# An antibody Fv against an Enterococcus thioesterase domain-containing protein

Let's begin with the surface our antibody covers: a patch of strands, flanked by helices and loops, on a thioesterase domain-containing protein from Enterococcus. It mixes charged side chains, hydrophobic ones and exposed backbone.

Here is the target: MDLLQHLGIKILKATQDQVELTLKITEIHHQPYGYLHGGINGVLIETACSIGANSYLKDPHYAVGVDLQVSHLNKASSGTLRVIAKPNKVGQTLHFWEATILLDDQTIIATGHCTLLIK

And here is our starting Fv: VH: EVQLVQSGAEVKKPGESLKISCKGSGYTVTDYEIGWVRQMPGKGLEWMGDILPRDEHPTYSEKFKVQVTISADKSISTAYLQWSSLKASDTAMYYCARLDTLPGSLLIRWLAYWGQGTLVTVSS VL: DIVMTQTPLSLSVTPGQPASISCRSSQSVYYRPYGYNFHWYLQKPGQSPQLLIYKVSNRASGVPDRFSGSGSGTDFTLKISRVEAEDVGVYYCSQQDGVQTTFGQGTKVEIK

Modelled complex:
């Protein structure tokens, strides 16, 4: 069982224009004080952006993350997360993607950017 | 050895509720998604949605997301498909299936093992 | 939404002769680095569907080698090198985009 399956991450949409993920928060996602671990936001944003960047590529090329920035805006302890990632710039060498995480389709709990190198 | 056993056929009237079941065995049930497929009489296969029993987190096709509820009880290795108010147009065969995937891939999934089906007939 | 179009919708074959079924998707089903998210199922008369071929060309367990799949881009083909009586039924192609699965209309294979 890989990390994404272990965390219970599902892909709702995976197109060049937009990638969406979903995750139901459970105790495995908690940091010691019972809030969603900030690292989960990082996994979600990087995963969504990576899927999006790779959707542009053909063999033998692939995208690897080289920079990830996450702003943790609100705490969460339970509920369902939706991640929405979109491209800012699609270049031949670099992709720049942004993402937002919503709690229960209402509250933005994180935003971020991911830069991916095309190899 | 992987088995998916569905509940028996149902004959119902419009407006009644219904919950049908799919029990998995012969594998670690909490590790695999269970999907639901509808087949109307004489028609092809239609995807309805799926659930991962470990977290009891369903996802739905757009067509079915307001028509049915998908749920699971991981303690008894069982997934459910439920209607709050049946219509005559819900008359169909309903299959559950186990989704297999590639390691490390959330994008590549196929319906590897299928239940025997549950015939639901809704008529006045 | 991705549309899967099968041709032909019905096929009548003399026993021992080859058969070929085509399936076209409305957009690419290739997902880097994993491959094509494209599969074939067979529903024999009175039975549940069963997995026949996954990821374009991989035969499921117990599927005879007379079944083969091929294709790329948006065009895929299932071939039966020598049709036998137990091969009758409805063949469905499928693809997946995220959690959304789409089936083709089905191709009914009958023996003459």

Numbering runs sequentially along each chain, and antibody residues carry the label VH or VL. All structures and binding changes here come from a model's predictions, with nothing measured. We compare each variant with the parent sequence, meaning the best design up to that point.

## VH R54L + H57W + L106V

We start with three replacements together. VH Arg54, in CDR-H2, hydrogen-bonds to the backbone of target Gln5. Nearby, VH His57 makes a backbone hydrogen bond to target Lys10 and rests against target Thr22, Leu23 and Lys24. VH Leu106, in CDR-H3, meets target Leu4, Gln5 and Ile11.

Computed binding goes down sharply. The antibody can no longer be placed reliably, so we have no new contacts to read, and cannot divide the blame.

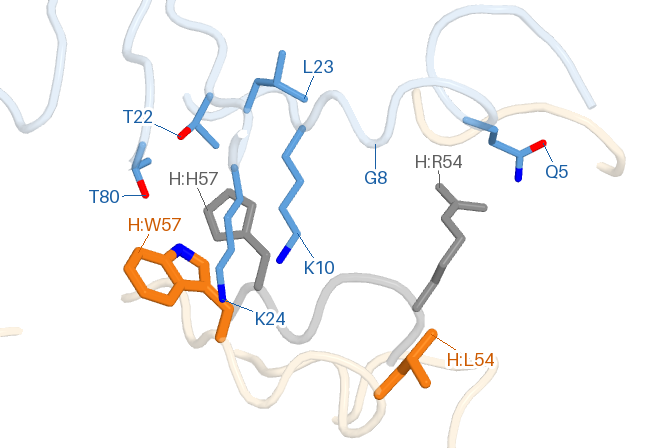
VH H57W and R54L near target Gln5, Lys10 and Thr22 to Lys24, with old side chains gray, new ones orange and target residues blue. Only one of the repeated predictions is pictured each time, with dashes for its possible hydrogen bonds; the description keeps to bonds found in a majority of the models.

## VH H57E

Now VH His57 alone changes, trading the ring that lies against target Thr22, Leu23 and Lys24 for a glutamate.

The result is a large drop in computed binding, with no dependable pose. You might expect an acid to suit the neighboring target lysines, but a flexible, charged side chain probably cannot reproduce the ring's packing.

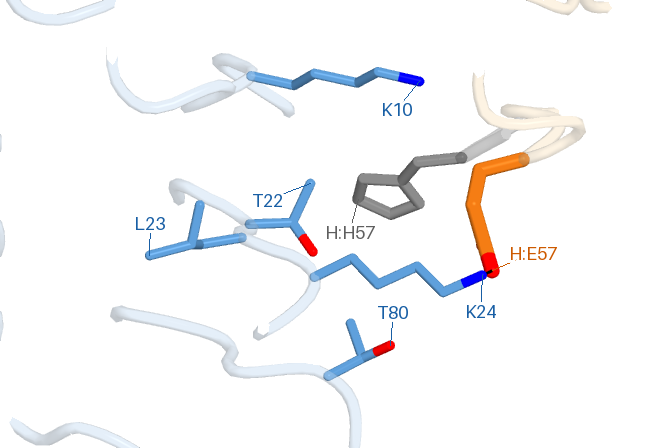
VH H57E beside target Lys10, Thr22, Leu23 and Lys24.

## VH H57F

Next, phenylalanine takes the place of VH His57 on that same stretch of target strand.

Computed binding goes down. VH Phe57 keeps the backbone bond to target Lys10 and contact with Thr22 and Lys24, but exchanges target Leu23 for Thr80. Elsewhere, VH Leu106 loses target Leu4, while VL Arg32 gains target Tyr62. A ring of roughly similar size seems to preserve the pose without matching histidine's fit or polarity.

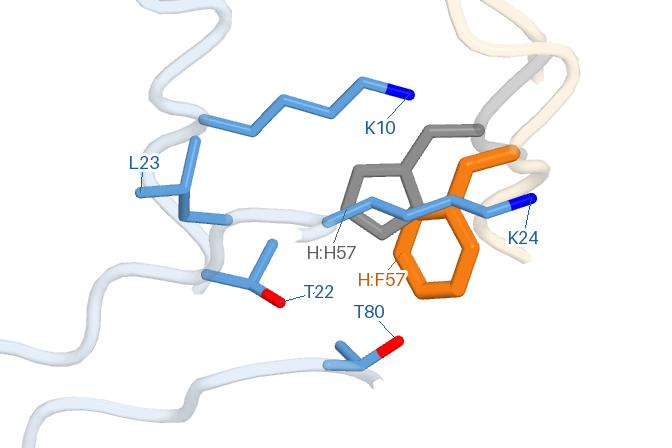
VH H57F with target Lys10, Thr22 to Lys24 and Thr80.

## VH R54H + VH S105N + VL R32L

This variant involves both chains. VH Arg54 bonds to the target Gln5 backbone, and VH Ser105 grazes target Asp2. VL Arg32, in CDR-L1, lies along target Asn54, Leu57, Lys58 and Asp59, with a salt bridge to that aspartate and a hydrogen bond to the target His61 backbone.

Computed binding falls steeply, and the placement becomes uncertain. Leucine can make neither of VL Arg32's polar interactions, a plausible cost, though the VH replacements may also matter.

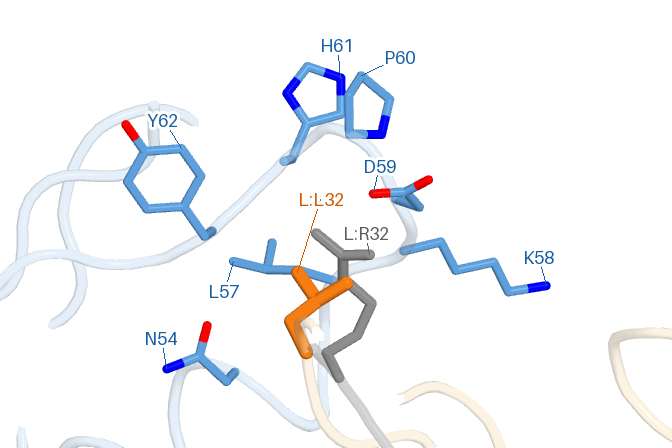
VL R32L against target Asn54 and Leu57 to Tyr62.

## VH T59N

VH Thr59, in CDR-H2, sits against target Lys10 and Leu12. Here it becomes asparagine.

Down goes computed binding, a long way, leaving no trustworthy structure. Both residues are small and polar, but threonine's branched shape and methyl group probably suit the target's leucine and the hydrocarbon stem of its lysine better than an amide does.

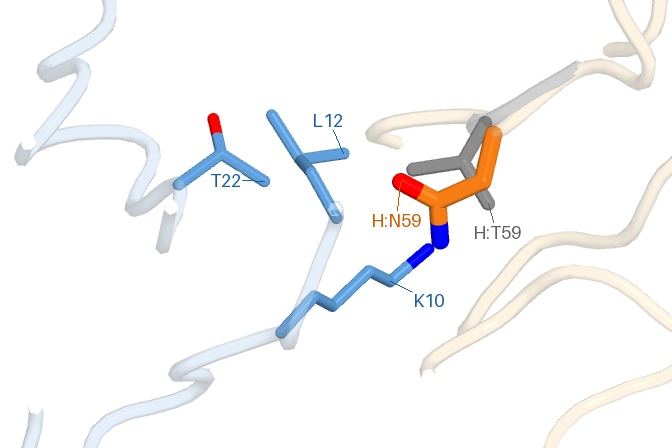
VH T59N laid onto the parent's pose, with target Lys10, Leu12 and Thr22.

## VH H57W

We return to VH His57, on target Thr22 to Lys24, and try tryptophan by itself.

Computed binding drops heavily, and no clear pose emerges. The double ring is likely too bulky here. This replacement alone could account for our first variant's result, although that does not clear its companions.

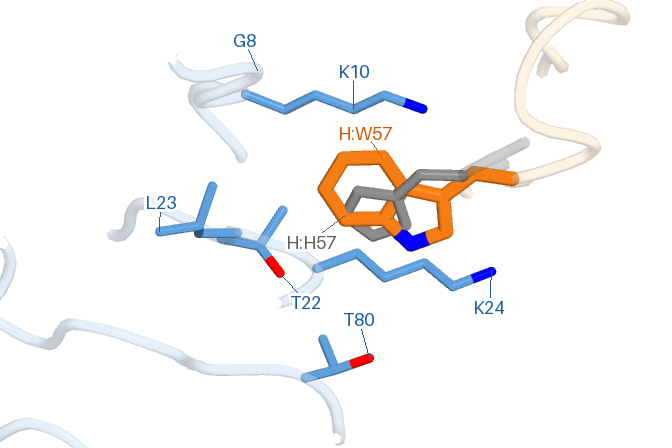
VH H57W among target Gly8, Lys10, Thr22 to Lys24 and Thr80.

## VH T101R + VH L106I + VL R32K

In CDR-H3, VH Thr101 only brushes target Gln5, while VH Leu106 contacts target Leu4, Gln5 and Ile11. VL Arg32 holds the target loop around Asp59 and His61.

Computed binding goes up, and this becomes the parent sequence. VH Arg101 now packs against target Gln5, and VH Ile106 finds wholly hydrophobic partners in target Leu4, Ile9 and Ile11. VL Lys32 retains the salt bridge and backbone bond, adding packing against target His61 and Tyr62. Better packing with the charge pair preserved may explain the gain, but we cannot credit any one replacement.

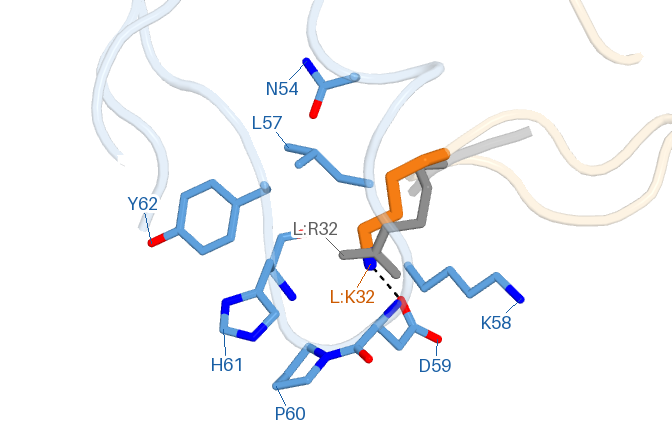
VL R32K beside target Asn54, Asp59, His61 and Tyr62.

## VH E33D + VH I106L + VL Q100N

VH Glu33, in CDR-H1, lightly touches target Lys10 and is shortened. VH Ile106, on target Leu4, Ile9 and Ile11, reverts to leucine. VL Gln100, in CDR-L3 and without a stable contact, becomes asparagine.

Computed binding is essentially unchanged, so the parent sequence stays. VH Asp33 forms a salt bridge with target Lys10, VH Leu106 keeps the same partners, and VL Asn100 grazes target Leu12. Either hydrophobic isomer appears acceptable at VH 106, unless opposing effects cancel.

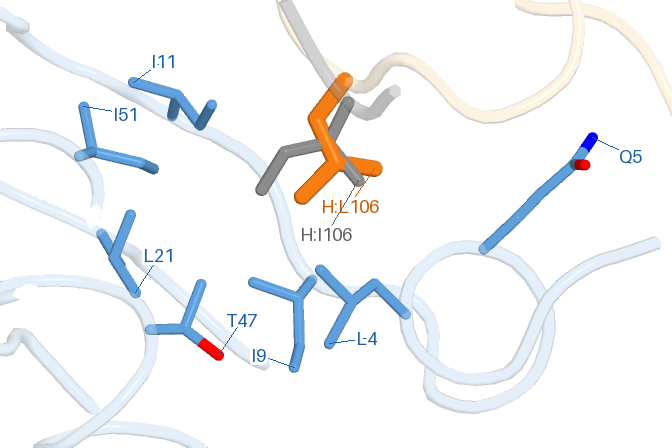
VH I106L near target Leu4, Ile9, Ile11 and Ile51.

## VH D55Q

VH Asp55, in CDR-H2, makes a backbone hydrogen bond to target Lys24. Glutamine removes its charge and adds length.

Computed binding stays about level, and the replacement is not kept. VH Gln55 rests on target Thr26, and VH Glu56 now makes a backbone bond to target Lys24. VH Leu52 gains target Gly8 and VH His57 packs against target Lys10, but VH Arg54 loses its bond to target Gln5. The loop seems to trade contacts evenly.

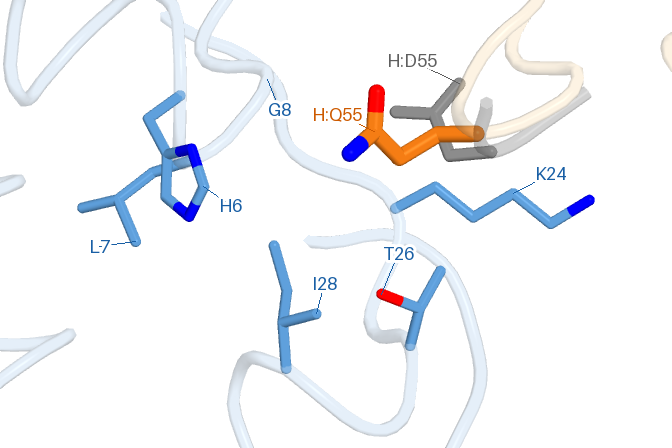
VH D55Q with target Gly8, Lys24 and Thr26.

## VH I51Y + VH D55E + VL K32L

Here VH Ile51, just reaching target Lys10, becomes tyrosine, and VH Asp55, bonded to target Lys24, becomes glutamate. Leucine replaces VL Lys32, the partner of target Asp59 and His61.

We see a steep fall in computed binding and no reliable complex. Losing the salt bridge is again a suspect, but a bulky tyrosine could also distort CDR-H2.

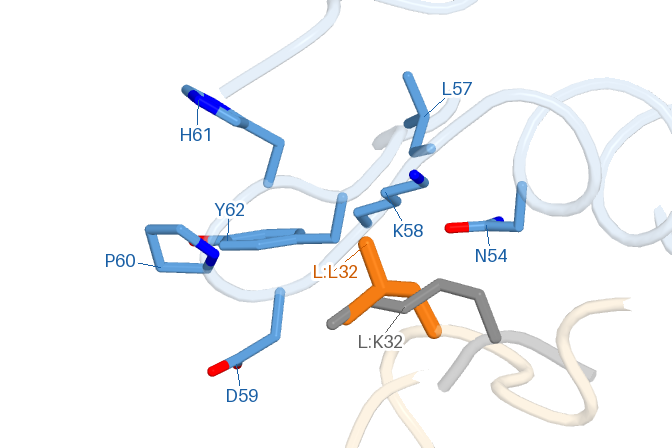
VL K32L facing target Asn54 and Leu57 to Tyr62.

## VH D55S + VH P58A + VL V29F

VH Asp55, with its backbone bond to target Lys24, now becomes serine. VH Pro58 and VL Val29, neither in consistent contact with the target, become alanine and phenylalanine.

This takes computed binding up, and all three replacements enter the parent sequence. Their contacts are faint: VH Ser55 with target Lys24 and Thr26, VH Ala58 with target Lys10, and VL Phe29 with target Ala14 and Thr15. VH His57 also gains packing against target Lys10. Perhaps the loops settle more comfortably, but these contacts do not clearly explain the gain.

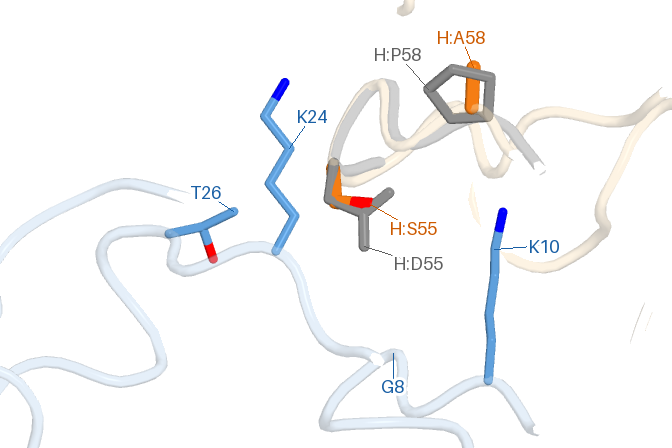
VH D55S and P58A near target Gly8, Lys10, Lys24 and Thr26.

## VH E33K + R54S + L107V

In the new parent sequence, VH Glu33 lies against target Lys10, VH Arg54 bonds to the target Gln5 backbone, and VH Leu107 covers target Ile11 and Ile51. We reverse the first residue's charge and shorten the other two.

Computed binding plunges, and the pose is unresolved. A lysine facing target Lys10 would probably be repelled, and valine may fall short of the target isoleucines, but neither effect is isolated.

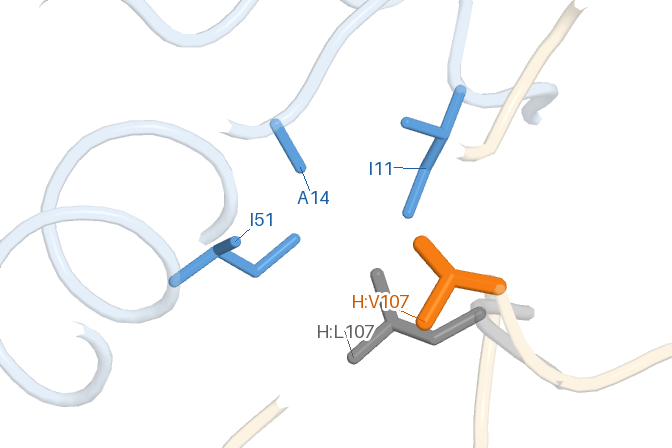
VH L107V laid onto the parent's pose, with target Ile11, Ala14 and Ile51.

## VH L102A

VH Leu102 sits in CDR-H3 without a lasting target contact, and is trimmed to alanine.

Computed binding hardly moves, and we keep the parent sequence. Alanine makes no regular contact either, suggesting that this side chain contributes little, even within a binding loop.

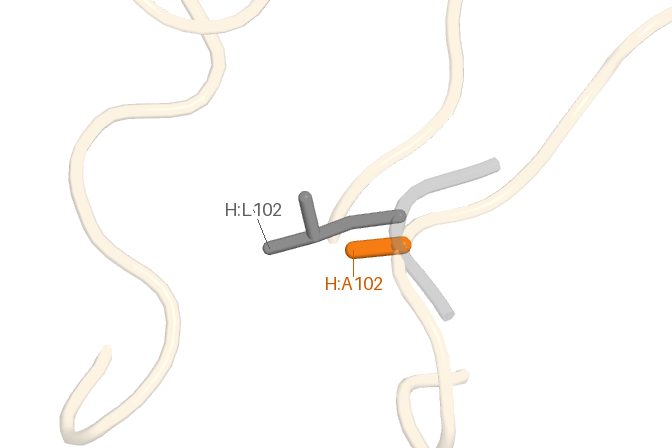
VH L102A, with no target residue close enough to draw.

## VH R54H + VH G104Y + VL K32L

VH Arg54 bonds to target Gln5, and VH Gly104 makes a backbone hydrogen bond to target Asp2. VL Lys32 pairs with target Asp59 and bonds to the target His61 backbone.

With these three replaced, computed binding goes down. VH His54 only skims target Gln5, His6 and Gly8, while VH Tyr104 keeps the bond to target Asp2 and adds packing there. VL Leu32 lies against target Leu57, Lys58, Asp59 and Tyr62, with both polar interactions gone. VH Thr59 and VL Tyr30 gain packing against target Lys10 and Lys58, respectively. The added packing apparently does not repay the lost polar bonds.

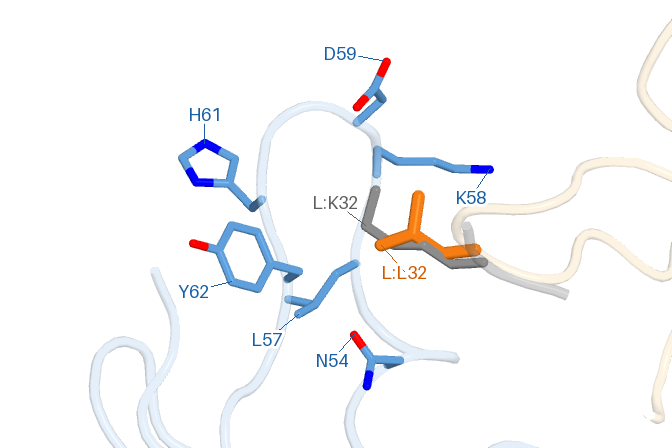
VL K32L alongside target Leu57, Lys58, Asp59, His61 and Tyr62.

## VL G98P

VL Gly98, in CDR-L3, brushes the target strand at Ile11, Leu12 and Lys13. It becomes proline.

Computed binding declines. VL Pro98 packs against target Ile11, Lys13 and Ala14, and VH Ile106 gains target Ile51. However, VL Val99 loses its backbone-to-backbone hydrogen bond with target Ile11, VL Tyr31 leaves target Ala14, and VH Glu33 loses its packing against target Lys10. Proline's restricted geometry probably pulls the neighboring backbone out of alignment with the strand.

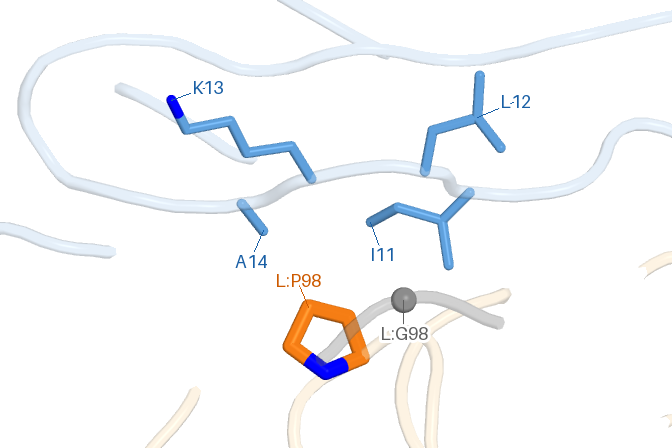
VL G98P along target Ile11, Leu12, Lys13 and Ala14.

## VL D97L

One position back, VL Asp97 makes glancing contact with target Leu12, Lys13 and Ala14. Leucine replaces it.

Up goes computed binding, giving us a new parent sequence. VL Leu97 itself merely grazes target Leu12. Across the interface, VH Thr59 gains a hydrogen bond to target Lys10 and packing against target Lys10 and Leu12. Meanwhile, VH Asp31 and Glu33 lose packing against target Met1 and Lys10, respectively, and VH Gly104 loses its bond to target Asp2. The benefit may be indirect, through a shift in how the antibody sits.

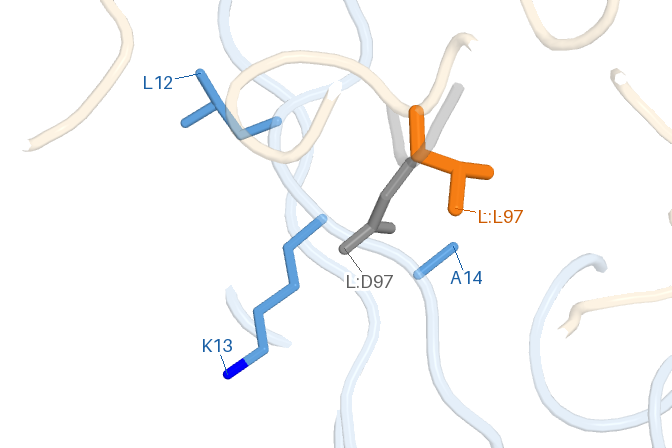
VL D97L next to target Leu12, Lys13 and Ala14.

## VH I51R + T59Q + G104R

VH Ile51 and Gly104, lightly touching target Lys10 and Asp2 respectively, both become arginine. Glutamine replaces VH Thr59, which engages target Lys10 and Leu12.

Computed binding goes far down, without a credible pose, and the parent sequence stands. As with asparagine, an amide may fit poorly at VH 59, and extra positive charge near target Lys10 could hurt too. We cannot separate these possibilities.

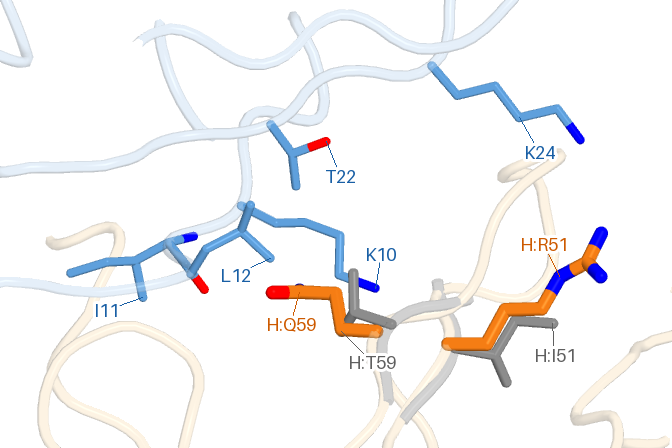
VH T59Q and I51R laid onto the parent's pose, near target Lys10, Leu12 and Thr22.

## The resulting design

Our best design is the variant that adds VL D97L, and its computed binding is far above the start, with a confidently predicted interface. Altogether it carries VH D55S + P58A + T101R + L106I and VL V29F + R32K + D97L.

Here is its sequence: VH: EVQLVQSGAEVKKPGESLKISCKGSGYTVTDYEIGWVRQMPGKGLEWMGDILPRSEHATYSEKFKVQVTISADKSISTAYLQWSSLKASDTAMYYCARLDRLPGSILIRWLAYWGQGTLVTVSS VL: DIVMTQTPLSLSVTPGQPASISCRSSQSFYYKPYGYNFHWYLQKPGQSPQLLIYKVSNRASGVPDRFSGSGSGTDFTLKISRVEAEDVGVYYCSQQLGVQTTFGQGTKVEIK

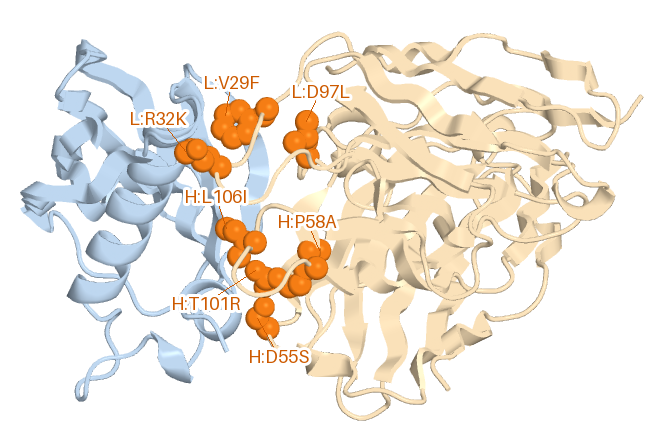
The whole final complex, with the target pale blue, the binder pale orange and side chains that differ from the start as orange spheres.

## What this target wants

First, the predictions favor a close, complementary fit around target Lys10. In the final model, VH Glu33 and Asp50 form salt bridges to it, while VH His57 and Thr59 bond to it and pack against the surrounding strands. Single replacements make the clearest case for those last two: histidine outperforms phenylalanine, glutamate and tryptophan, and threonine outperforms asparagine.

Second, they favor hydrophobic cover: aliphatic side chains at VH 106 and 107 over target Leu4, Ile9, Ile11 and Ile51. The final model also seats VL Phe29 against target Ala14, Thr15, Ile51 and Ser55, though its contribution is never isolated. At VL 97, leucine is preferred to aspartate despite little direct contact.

Third, they favor a positive side chain at VL 32, facing target Asp59 and the His61 backbone. Every variant with leucine there lowers computed binding, as does every variant replacing VH Arg54, though always alongside other changes.

So the predictions steer us away from bulk or acid at VH 57, amides at VH 59, and probably positive charge near target Lys10. They also disfavor proline at VL 98, beside the backbone pairing of VL Val99 with the target strand. On this surface, extra packing seems a poor exchange for well-placed polar bonds.